# Reviewing a nanobody against a YwqK family antitoxin

The starting design is a 125-residue nanobody (VHH) modelled against a YwqK family toxin-antitoxin system antitoxin from Eubacteriales, possibly a single domain of that protein. All structures and binding effects here are computed rather than measured, and they may be mistaken.

Target sequence: MERTAIDEAIILKKGINFDNLAFEYCSDRILDNYEENGGKPFTGITYELYDNGRISYYCYYVNGFSEGDFVKFYKDGTIRSISKMKRGKCTEETEWYQDGKIKEKGIYNCGICLSNEKWDEQGNLVYEKVSPTESEMLLIKKLSSVNYE

Starting nanobody: QVQLVESGGGSVQAGGSLRLSCAASGQTRRIAYLGWFRQAPGKEREGVAALDRFGSIRYYADSVKGRFTVSLDNAKNTVYLQMNSLKPEDTALYYCAALRVFSPDGYSPSEYGYWGQGTQVTVSA

Predicted starting complex, target first:
């Protein structure tokens, strides 16, 4: 995964602070206002700010669910992580230390971790999951076979 | 914003129980996850337990599984941590924290943006 992001100035200009968004009742879906105030499913980019005014993350949404890049930052503006989102579910994530060394990589399906790798600050691999467990494989098959949309 | 206030800390003998509470106020309808964290003297802050806004469990630390239970009372915007069979190594400052957006690992302190002041738990041998 390439460690690149949309320019902060563009996010601040085109995005919406999450303070102006809301969750739909009994759902993870994001609305552009409270439901009782006529909120509609949000499409666009949202962000939040650190106390120093730098963005802490931005996330793209389509019809109220995260879709595409979910990018988190350290306070100095360097990229902390990039998650690839599909209809509100993370499919892939890479995290870096502040100096740019890789910290973690994960691959996911239906919320189940397929693989994960973690490194320490010296670059040593300190954890590795190369495949799902047998029960996770069965669960993935069940969730995939009932996925009708 | 969101304000978080912990209560229920105290001193107890090993094997005893405590129940922590965290009352959330402010923009609570924008919270995705609530979690309990702890920090012992000289150690890094670590995740203890977390749940989503529907009360579904996301995480328990291995060291507390079977002994601690996290739960949510939506009507009161309050999350609880029931701590049973307490050990001296559970001694720490316990924090409640809130996360407004999805995170795949939702147990890392760095993911949470809103924090309470903490409540002290001390377990005597």
């Amino acid at each position: 995964m390439e460690r690149t992001a949309i320019d902060e100035a563009i996010i601040l200009k085109k995005g919406i602070n999450f303070d102006n968004l809301a969750f739909e009742y009994c759902s993870d879906r994001i609305l552009d206002n409270y439901e009782e105030n006529g909120g509609k499913p949000f499409t666009g980019i949202t962000y939040e700010l650190y106390d120093n005014g730098r963005i802490s993350y931005y996330c793209y949404y389509v019809n109220g669910f995260s879709e595409g890049d979910f990018v988190k930052f350290y306070k100095d503006g360097t990229i902390r992580s990039i998650s690839k989102m599909k209809r509100g579910k993370c499919t892939e994530e890479t995290e870096w230390y502040q100096d740019g060394k890789i910290k973690e990589k994960g691959i996911y399906n239906c919320g189940i971790c397929l693989s994960n790798e973690k490194w320490d600050e010296q670059g040593n691999l300190v954890y590795e999951k190369v495949s799902p467990t047998e029960s996770e494989m069965l669960l993935i098959k069940k969730l995939s076979s009932v996925n009708y949309e | 914003q969101v304000q978080l206030v912990e209560s229920g800390g105290g001193s107890v003998q090993a094997g005893g129980s405590l129940r922590l509470s965290c009352a959330a106020s402010g923009q609570t309808r924008r919270i995705a996850y609530l979690g309990w964290f702890r920090q012992a003297p000289g150690k890094e802050r670590e995740g203890v337990a977390a749940l989503d806004r529907f009360g579904s469990i996301r995480y328990y630390a291995d060291s507390v599984k079977g002994r601690f239970t996290v739960s949510l009372d939506n009507a009161k915007n309050t999350v609880y941590l029931q701590m049973n069979s307490l050990k001296p190594e559970d001694t720490a400052l316990y924090y409640c924290a809130a996360l407004r957006v999805f995170s795949p690992d939702g147990y890392s302190p760095s993911e949470y943006g809103y924090w309470g002041q903490g409540t002290q738990v001390t377990v005597s041998a």

Numbering runs sequentially along each chain, not by an antibody scheme.

CDR1 and CDR2 sit against target loops. In CDR1, Arg29 lies on the target's Tyr34 and pairs with Glu36, Arg30 contacts Asp19, Leu21 and Tyr34, and Ala32 touches Phe23. In CDR2, Arg53 and Phe54 cover the target's Phe23, Cys26 and Ser27.

CDR3 extends onto the target's strands. Its Arg100 rests on Phe18 and forms salt bridges with Asp19 and Glu48, Val101 meets Tyr57 and Phe70, and Pro104 meets Cys90. The binder's Ser103, Ser110 and Glu111 make polar contacts around the target's Lys72 and Arg80.

## R53S

After R53S, the binder is predicted to hold the target about as tightly as the starting design does. In CDR2, Arg53 lies against the target's Phe23 and hydrogen-bonds to the Ser27 backbone, whereas serine makes no lasting contact. Those interactions apparently contribute little, and the starting design stays.

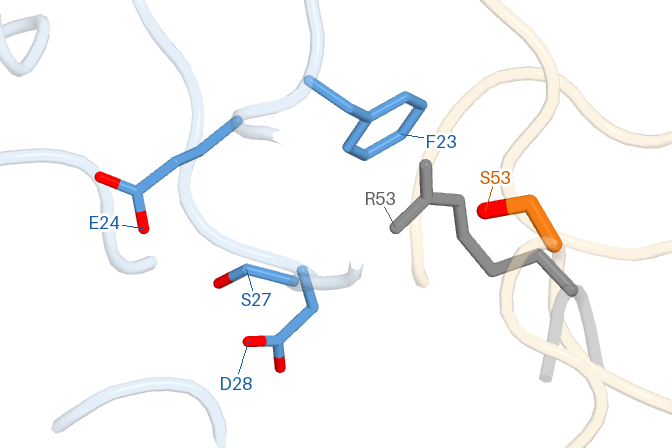
R53S near target Phe23 and Ser27, with the old side chain gray, the new one orange and target residues blue. These views use one predicted model apiece and draw its polar contacts as dashes; the discussion ignores those that don't recur across predictions.

## R53W and R100N

Together, R53W and R100N lower the binder's predicted potency. Tryptophan adds bulk beside the target's Phe23, and asparagine lacks the charge that Arg100 offers to Asp19 and Glu48. The variant has no reliable modelled placement, and the two effects cannot be separated. Neither edit is kept.

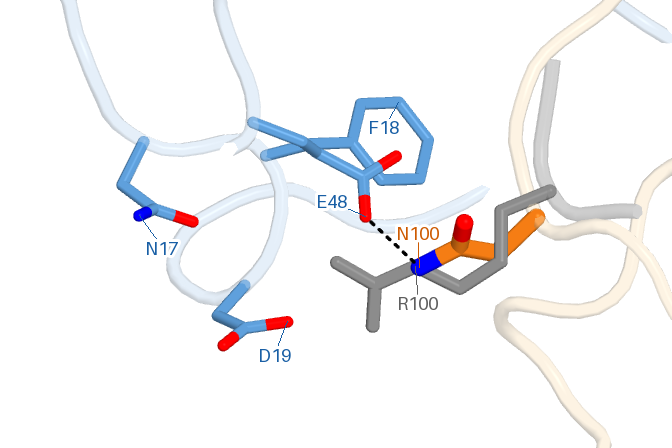
R100N with target Phe18, Asp19 and Glu48.

## R29Y

According to the prediction, the R29Y variant binds worse than the starting design. Arg29 in CDR1 both leans on the target's Tyr34 and pairs with Glu36. Tyrosine cannot form that salt bridge, a plausible cause, although the variant's position is too uncertain to confirm it. Arg29 stays.

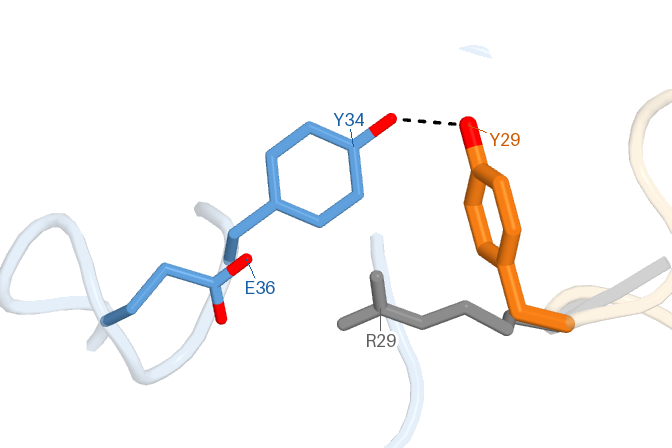
R29Y with target Tyr34 and Glu36.

## R100K

The binder bearing R100K is expected to engage the target less tightly than the starting design, and is not kept. Lysine retains the charge but lacks arginine's flat, branched guanidinium group, which may be needed to span the target's Asp19 and Glu48 beside Phe18. No dependable model of the complex is available to check this.

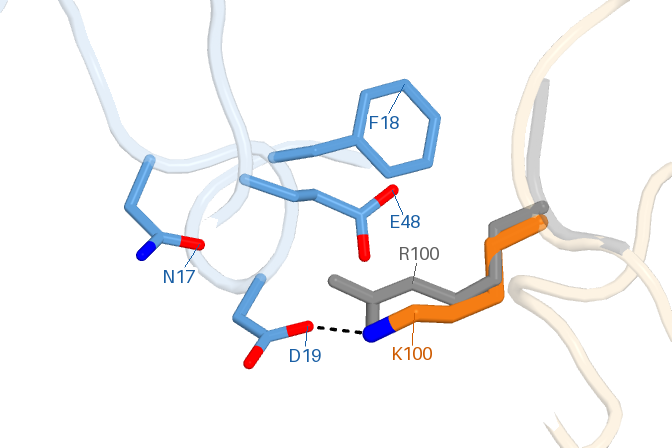
R100K with target Phe18, Asp19 and Glu48.

## P104V

For P104V, the computed verdict is that binding is stabilized. Pro104 in CDR3 touches only the target's Cys90, while valine also reaches Glu93 and Tyr108. The binder's Phe102 gains contact with Phe70, though its Ser103 loses the hydrogen bond to Lys72. Broader coverage of the strands, or release from proline's rigid backbone, may explain the gain. This becomes the best design so far.

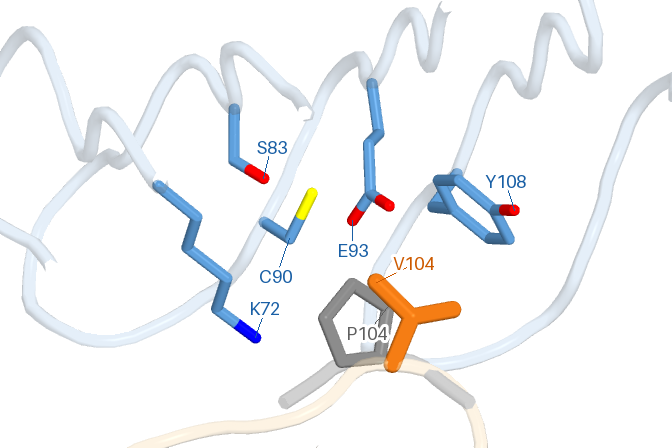
P104V with target Cys90, Glu93 and Tyr108.

## R30G and R100N

Once R30G and R100N are made, the predicted interaction is undermined. Glycine removes a CDR1 side chain that contacts the target's Phe18, Asp19, Leu21 and Tyr34, while asparagine gives up the charge facing Asp19 and Glu48. The variant cannot be placed with confidence, and neither edit can be blamed alone. Both are dropped.

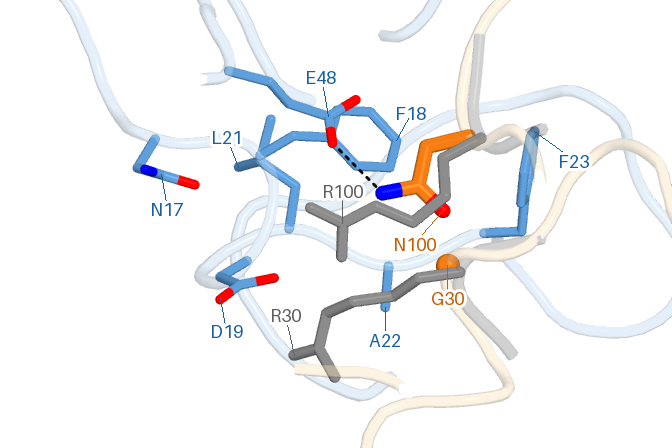
R30G and R100N with target Phe18, Asp19, Leu21 and Glu48.

## R100Y

After R100Y, the binder is predicted to hold on far more loosely than the best design so far. The model settles on no clear arrangement, but a bulky, neutral ring cannot replace salt bridges to the target's Asp19 and Glu48. Taken with the lysine result, this suggests that both the charge and the shape of Arg100 matter, and it stays.

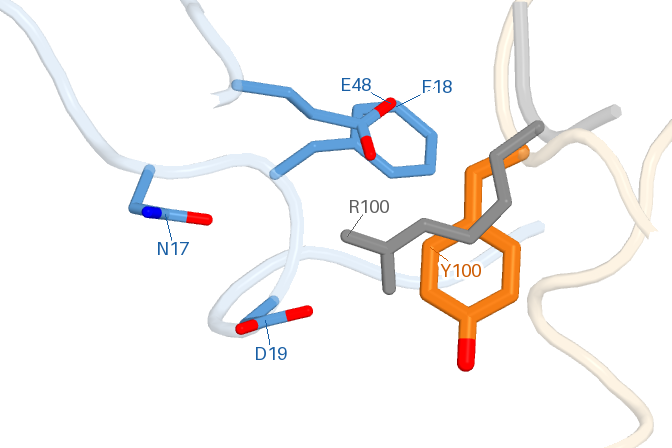
R100Y with target Phe18, Asp19 and Glu48.

## S110D

S110D leaves predicted potency about unchanged and is not adopted. Ser110 in CDR3 hydrogen-bonds to the target's Arg80. Aspartate could in principle pair with that arginine, but only grazes it, and the binder's Asp105 moves near the like-charged target Glu104. A nearby opposite charge does not guarantee a salt bridge.

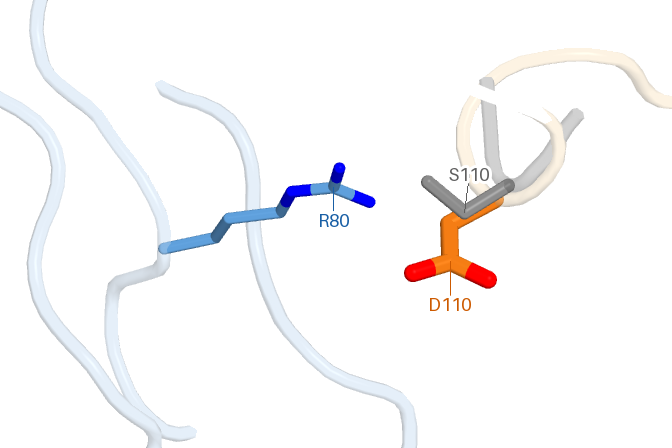
S110D with target Arg80.

## F54Y

By the prediction, the F54Y variant binds about as well as the best design so far. The CDR2 ring still lies on the target's Cys26 and Ser27, and tyrosine adds a hydrogen bond to the Ser27 backbone. That bond may merely replace one with water. Phe54 stays.

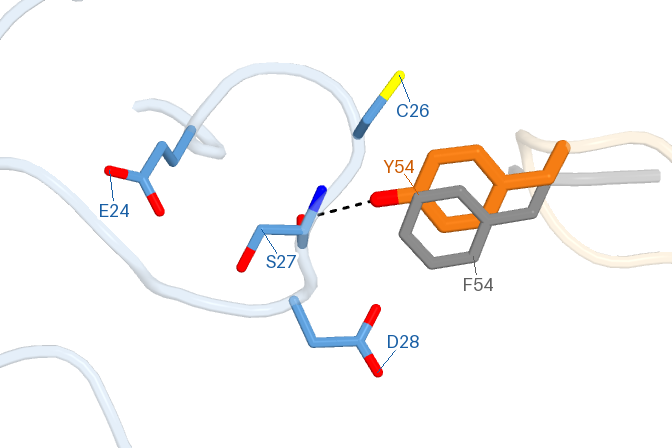
F54Y with target Cys26 and Ser27.

## R30S

The binder bearing R30S is expected to engage the target more tightly than the best design so far. Serine keeps only the Phe18 contact, giving up arginine's hydrogen bonds to the target's Tyr34 and the Asp19 and Leu21 backbone. However, the binder's Gln27 now bonds to Asp19 and Tyr34, and its Gln1 backbone to Asp19. Removing arginine seems to let other residues settle against this loop. The edit is carried forward.

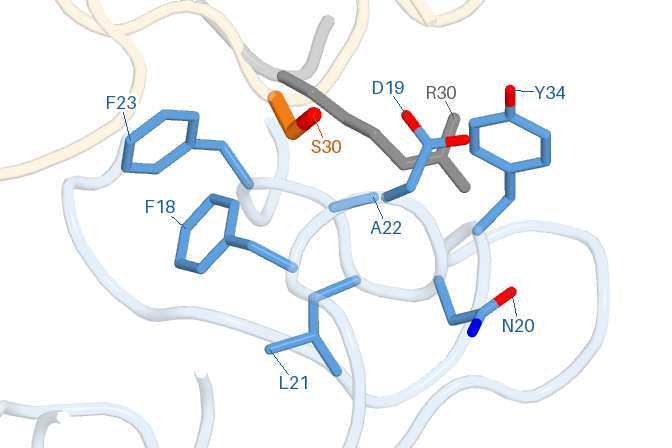
R30S with target Phe18, Asp19, Leu21 and Tyr34.

## R29W

R29W is computed to destabilize binding and is set aside. Tryptophan contacts the target's Ala22 and Tyr34 and hydrogen-bonds to the latter, but the Glu36 salt bridge and a backbone bond to Phe23 disappear. The binder's Gln27 also loses its bond to Tyr34, and its Glu111 leaves Arg80 and nears the like-charged Glu93. As with tyrosine, a ring seems a poor exchange for the charge at position 29.

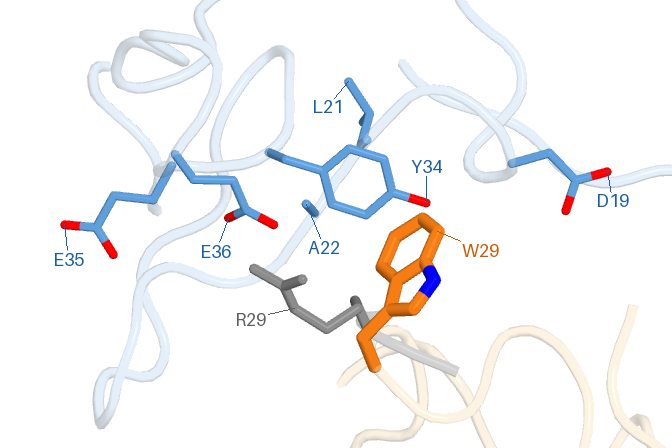
R29W with target Ala22, Tyr34 and Glu36.

## F102G and V104R

Once F102G and V104R are made, the predicted interaction is greatly strengthened. In CDR3, Phe102 covers the target's Phe70, Met85 and Cys90, whereas glycine only brushes Phe70. The binder's Ser103 moves in against Phe70 and Met85 and hydrogen-bonds to Ser83. Arg104 lies along Cys90 and Tyr108 and hydrogen-bonds to the tyrosine, where valine in the preceding model touches Tyr108 alone.

A few contacts from the binder's Gln27, Arg29 and Arg100 lapse. The loop may be seating more closely on the strands, but neither edit can take sole credit. Both enter the best design so far.

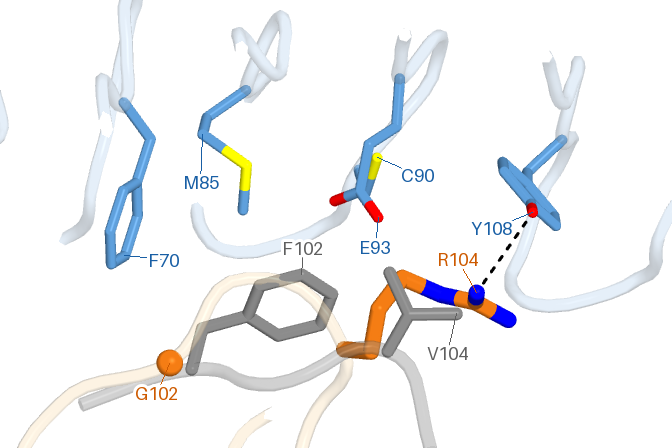
F102G and V104R with target Phe70, Met85, Cys90 and Tyr108.

## E111D

After E111D, the predicted hold is looser than that of the best design so far. Glu111 in CDR3 now scarcely reaches the target's Lys72, yet aspartate forms a salt bridge with it, and the binder's Arg104 pairs with Glu93. Meanwhile its Ser103 leaves Met85 and its Asp105 leaves Lys89. These losses may outweigh the new pairs, though the contacts do not settle it. Glu111 stays.

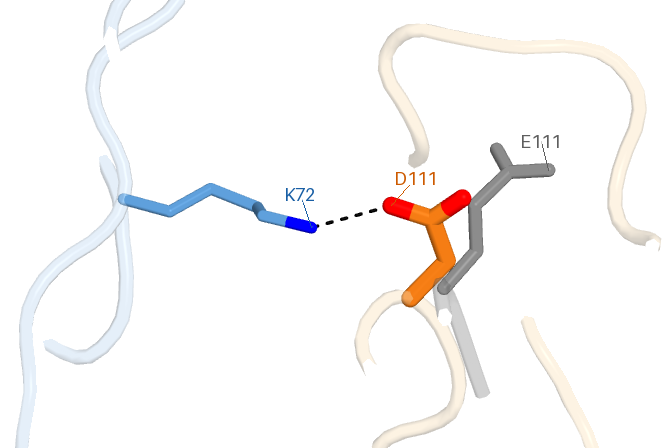
E111D with target Lys72.

## G102P

G102P lowers predicted potency and is not kept. Proline contacts the target's Phe70 and Met85 more fully than glycine, and the binder's Arg104 gains salt bridges to Glu93 and Glu104 of the target. But the binder's Ser103 loses Phe70, Met85 and Ser83. Glycine's value may lie in giving its neighbor the room and flexibility to sit there.

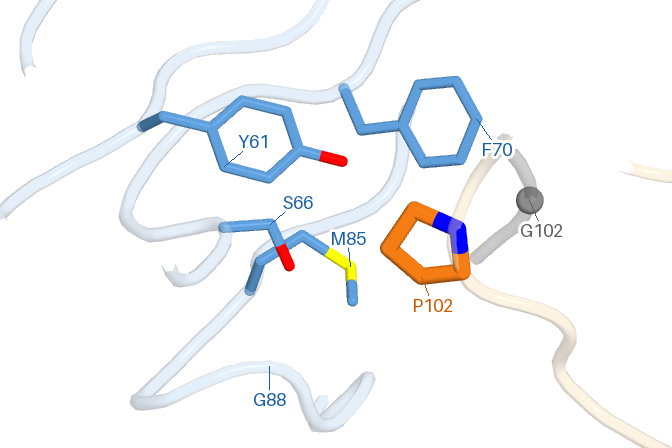
G102P with target Phe70 and Met85.

## D105Y

According to the prediction, the D105Y variant binds worse than the best design so far. Asp105 in CDR3 forms a salt bridge with the target's Lys89, while tyrosine finds no stable partner. New contacts from the binder's Ser103 to Lys72 and its Arg104 to Glu93 apparently fail to compensate. Asp105 stays.

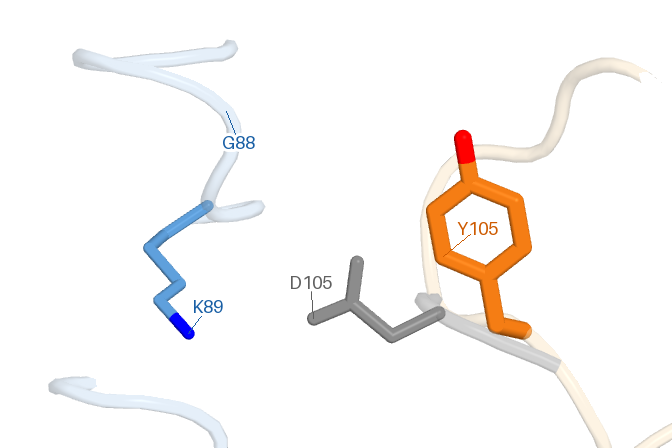
D105Y with target Gly88 and Lys89.

## S30H

The binder bearing S30H is expected to engage the target about as tightly as the best design so far. Histidine keeps serine's contact with the target's Phe18, adds Asp19 and hydrogen-bonds to the Leu21 backbone. Position 30 therefore need not be tiny, but extra contacts here bring no evident gain. Ser30 stays.

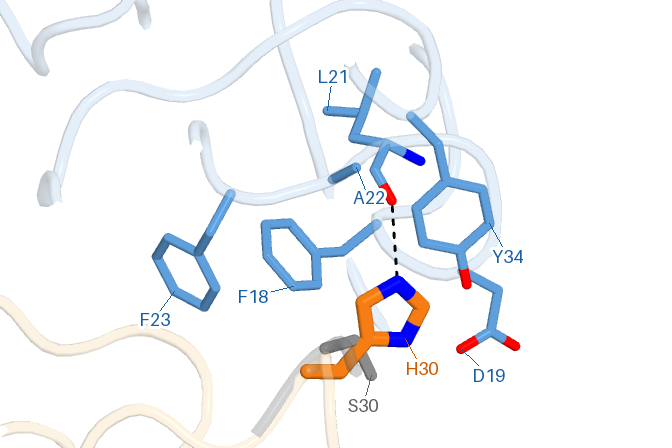
S30H with target Phe18, Asp19 and Leu21.

## G102P and D105T

The combination of G102P and D105T is computed to be strongly destabilizing. Proline only skims the target's Phe70, and threonine loses the Lys89 salt bridge. The binder's Ser103 parts from Ser83, Met85 and Glu93, although its Arg104 gains salt bridges. The drop exceeds that for G102P alone, suggesting that losing Asp105 adds to the cost. Neither edit is kept.

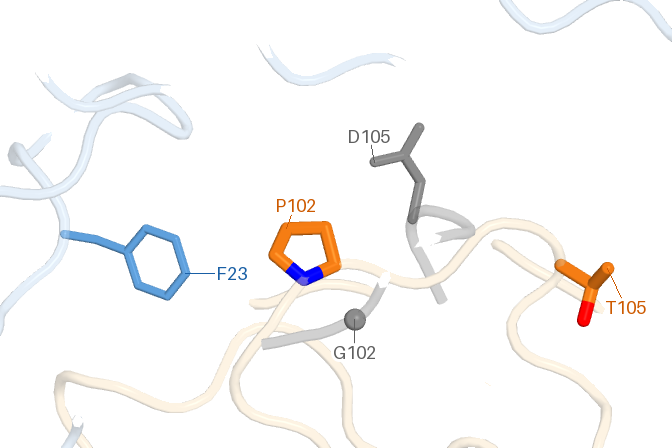
G102P and D105T with target Phe23, with the old binder laid onto the new pose.

## R104L

Once R104L is made, the predicted interaction stays about level with the best design so far. Leucine keeps the contacts with the target's Cys90 and Tyr108 but loses the hydrogen bond to the tyrosine, while the binder's Ser103 gains one to Lys72. Covering this patch appears to matter more than carrying a charge. Arg104 stays.

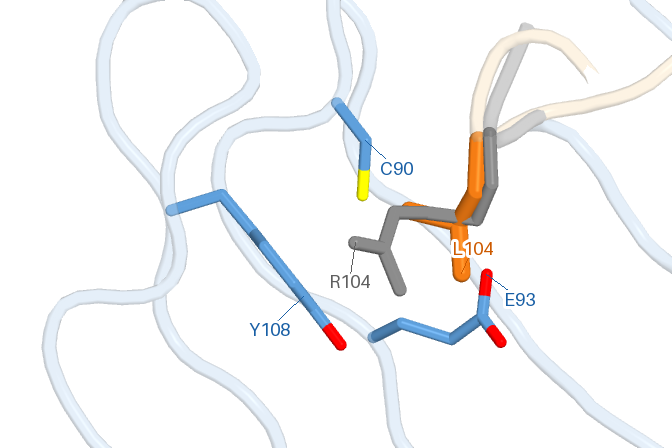
R104L with target Cys90, Glu93 and Tyr108.

## The final design and what the target wants

The best design overall carries R30S, F102G and P104R, the last reached by way of valine. It is predicted to bind far better than the start, and its modelled interface is moderately confident.

Final nanobody: QVQLVESGGGSVQAGGSLRLSCAASGQTRSIAYLGWFRQAPGKEREGVAALDRFGSIRYYADSVKGRFTVSLDNAKNTVYLQMNSLKPEDTALYYCAALRVGSRDGYSPSEYGYWGQGTQVTVSA

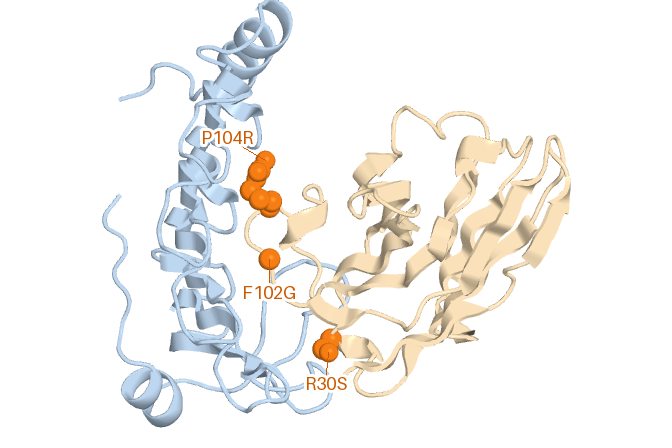
The whole final complex, with the target pale blue, the binder pale orange and side chains that differ from the start as orange spheres.

The predictions favor three charged anchors on the binder: Arg100 between the target's Asp19 and Glu48, Arg29 facing Tyr34 and Glu36, and Asp105 facing Lys89. They disfavor tyrosine at all three, tryptophan at 29 and even lysine at 100.

On the target's strands, they favor a flexible Gly102 beside a Ser103 that meets Phe70, Ser83 and Met85, with arginine or leucine at 104 covering Cys90 and Tyr108. The binder's Val101 also contacts this surface, but is untested. Near the target's Phe18, serine or histidine suits binder position 30 better than arginine appears to. The single edits tried at binder positions 53, 54 and 110 make little difference.

The predictions argue against proline at 102 or 104, against shortening Glu111, and against trusting a new salt bridge when it comes at the expense of the contacts made by Ser103 and Asp105.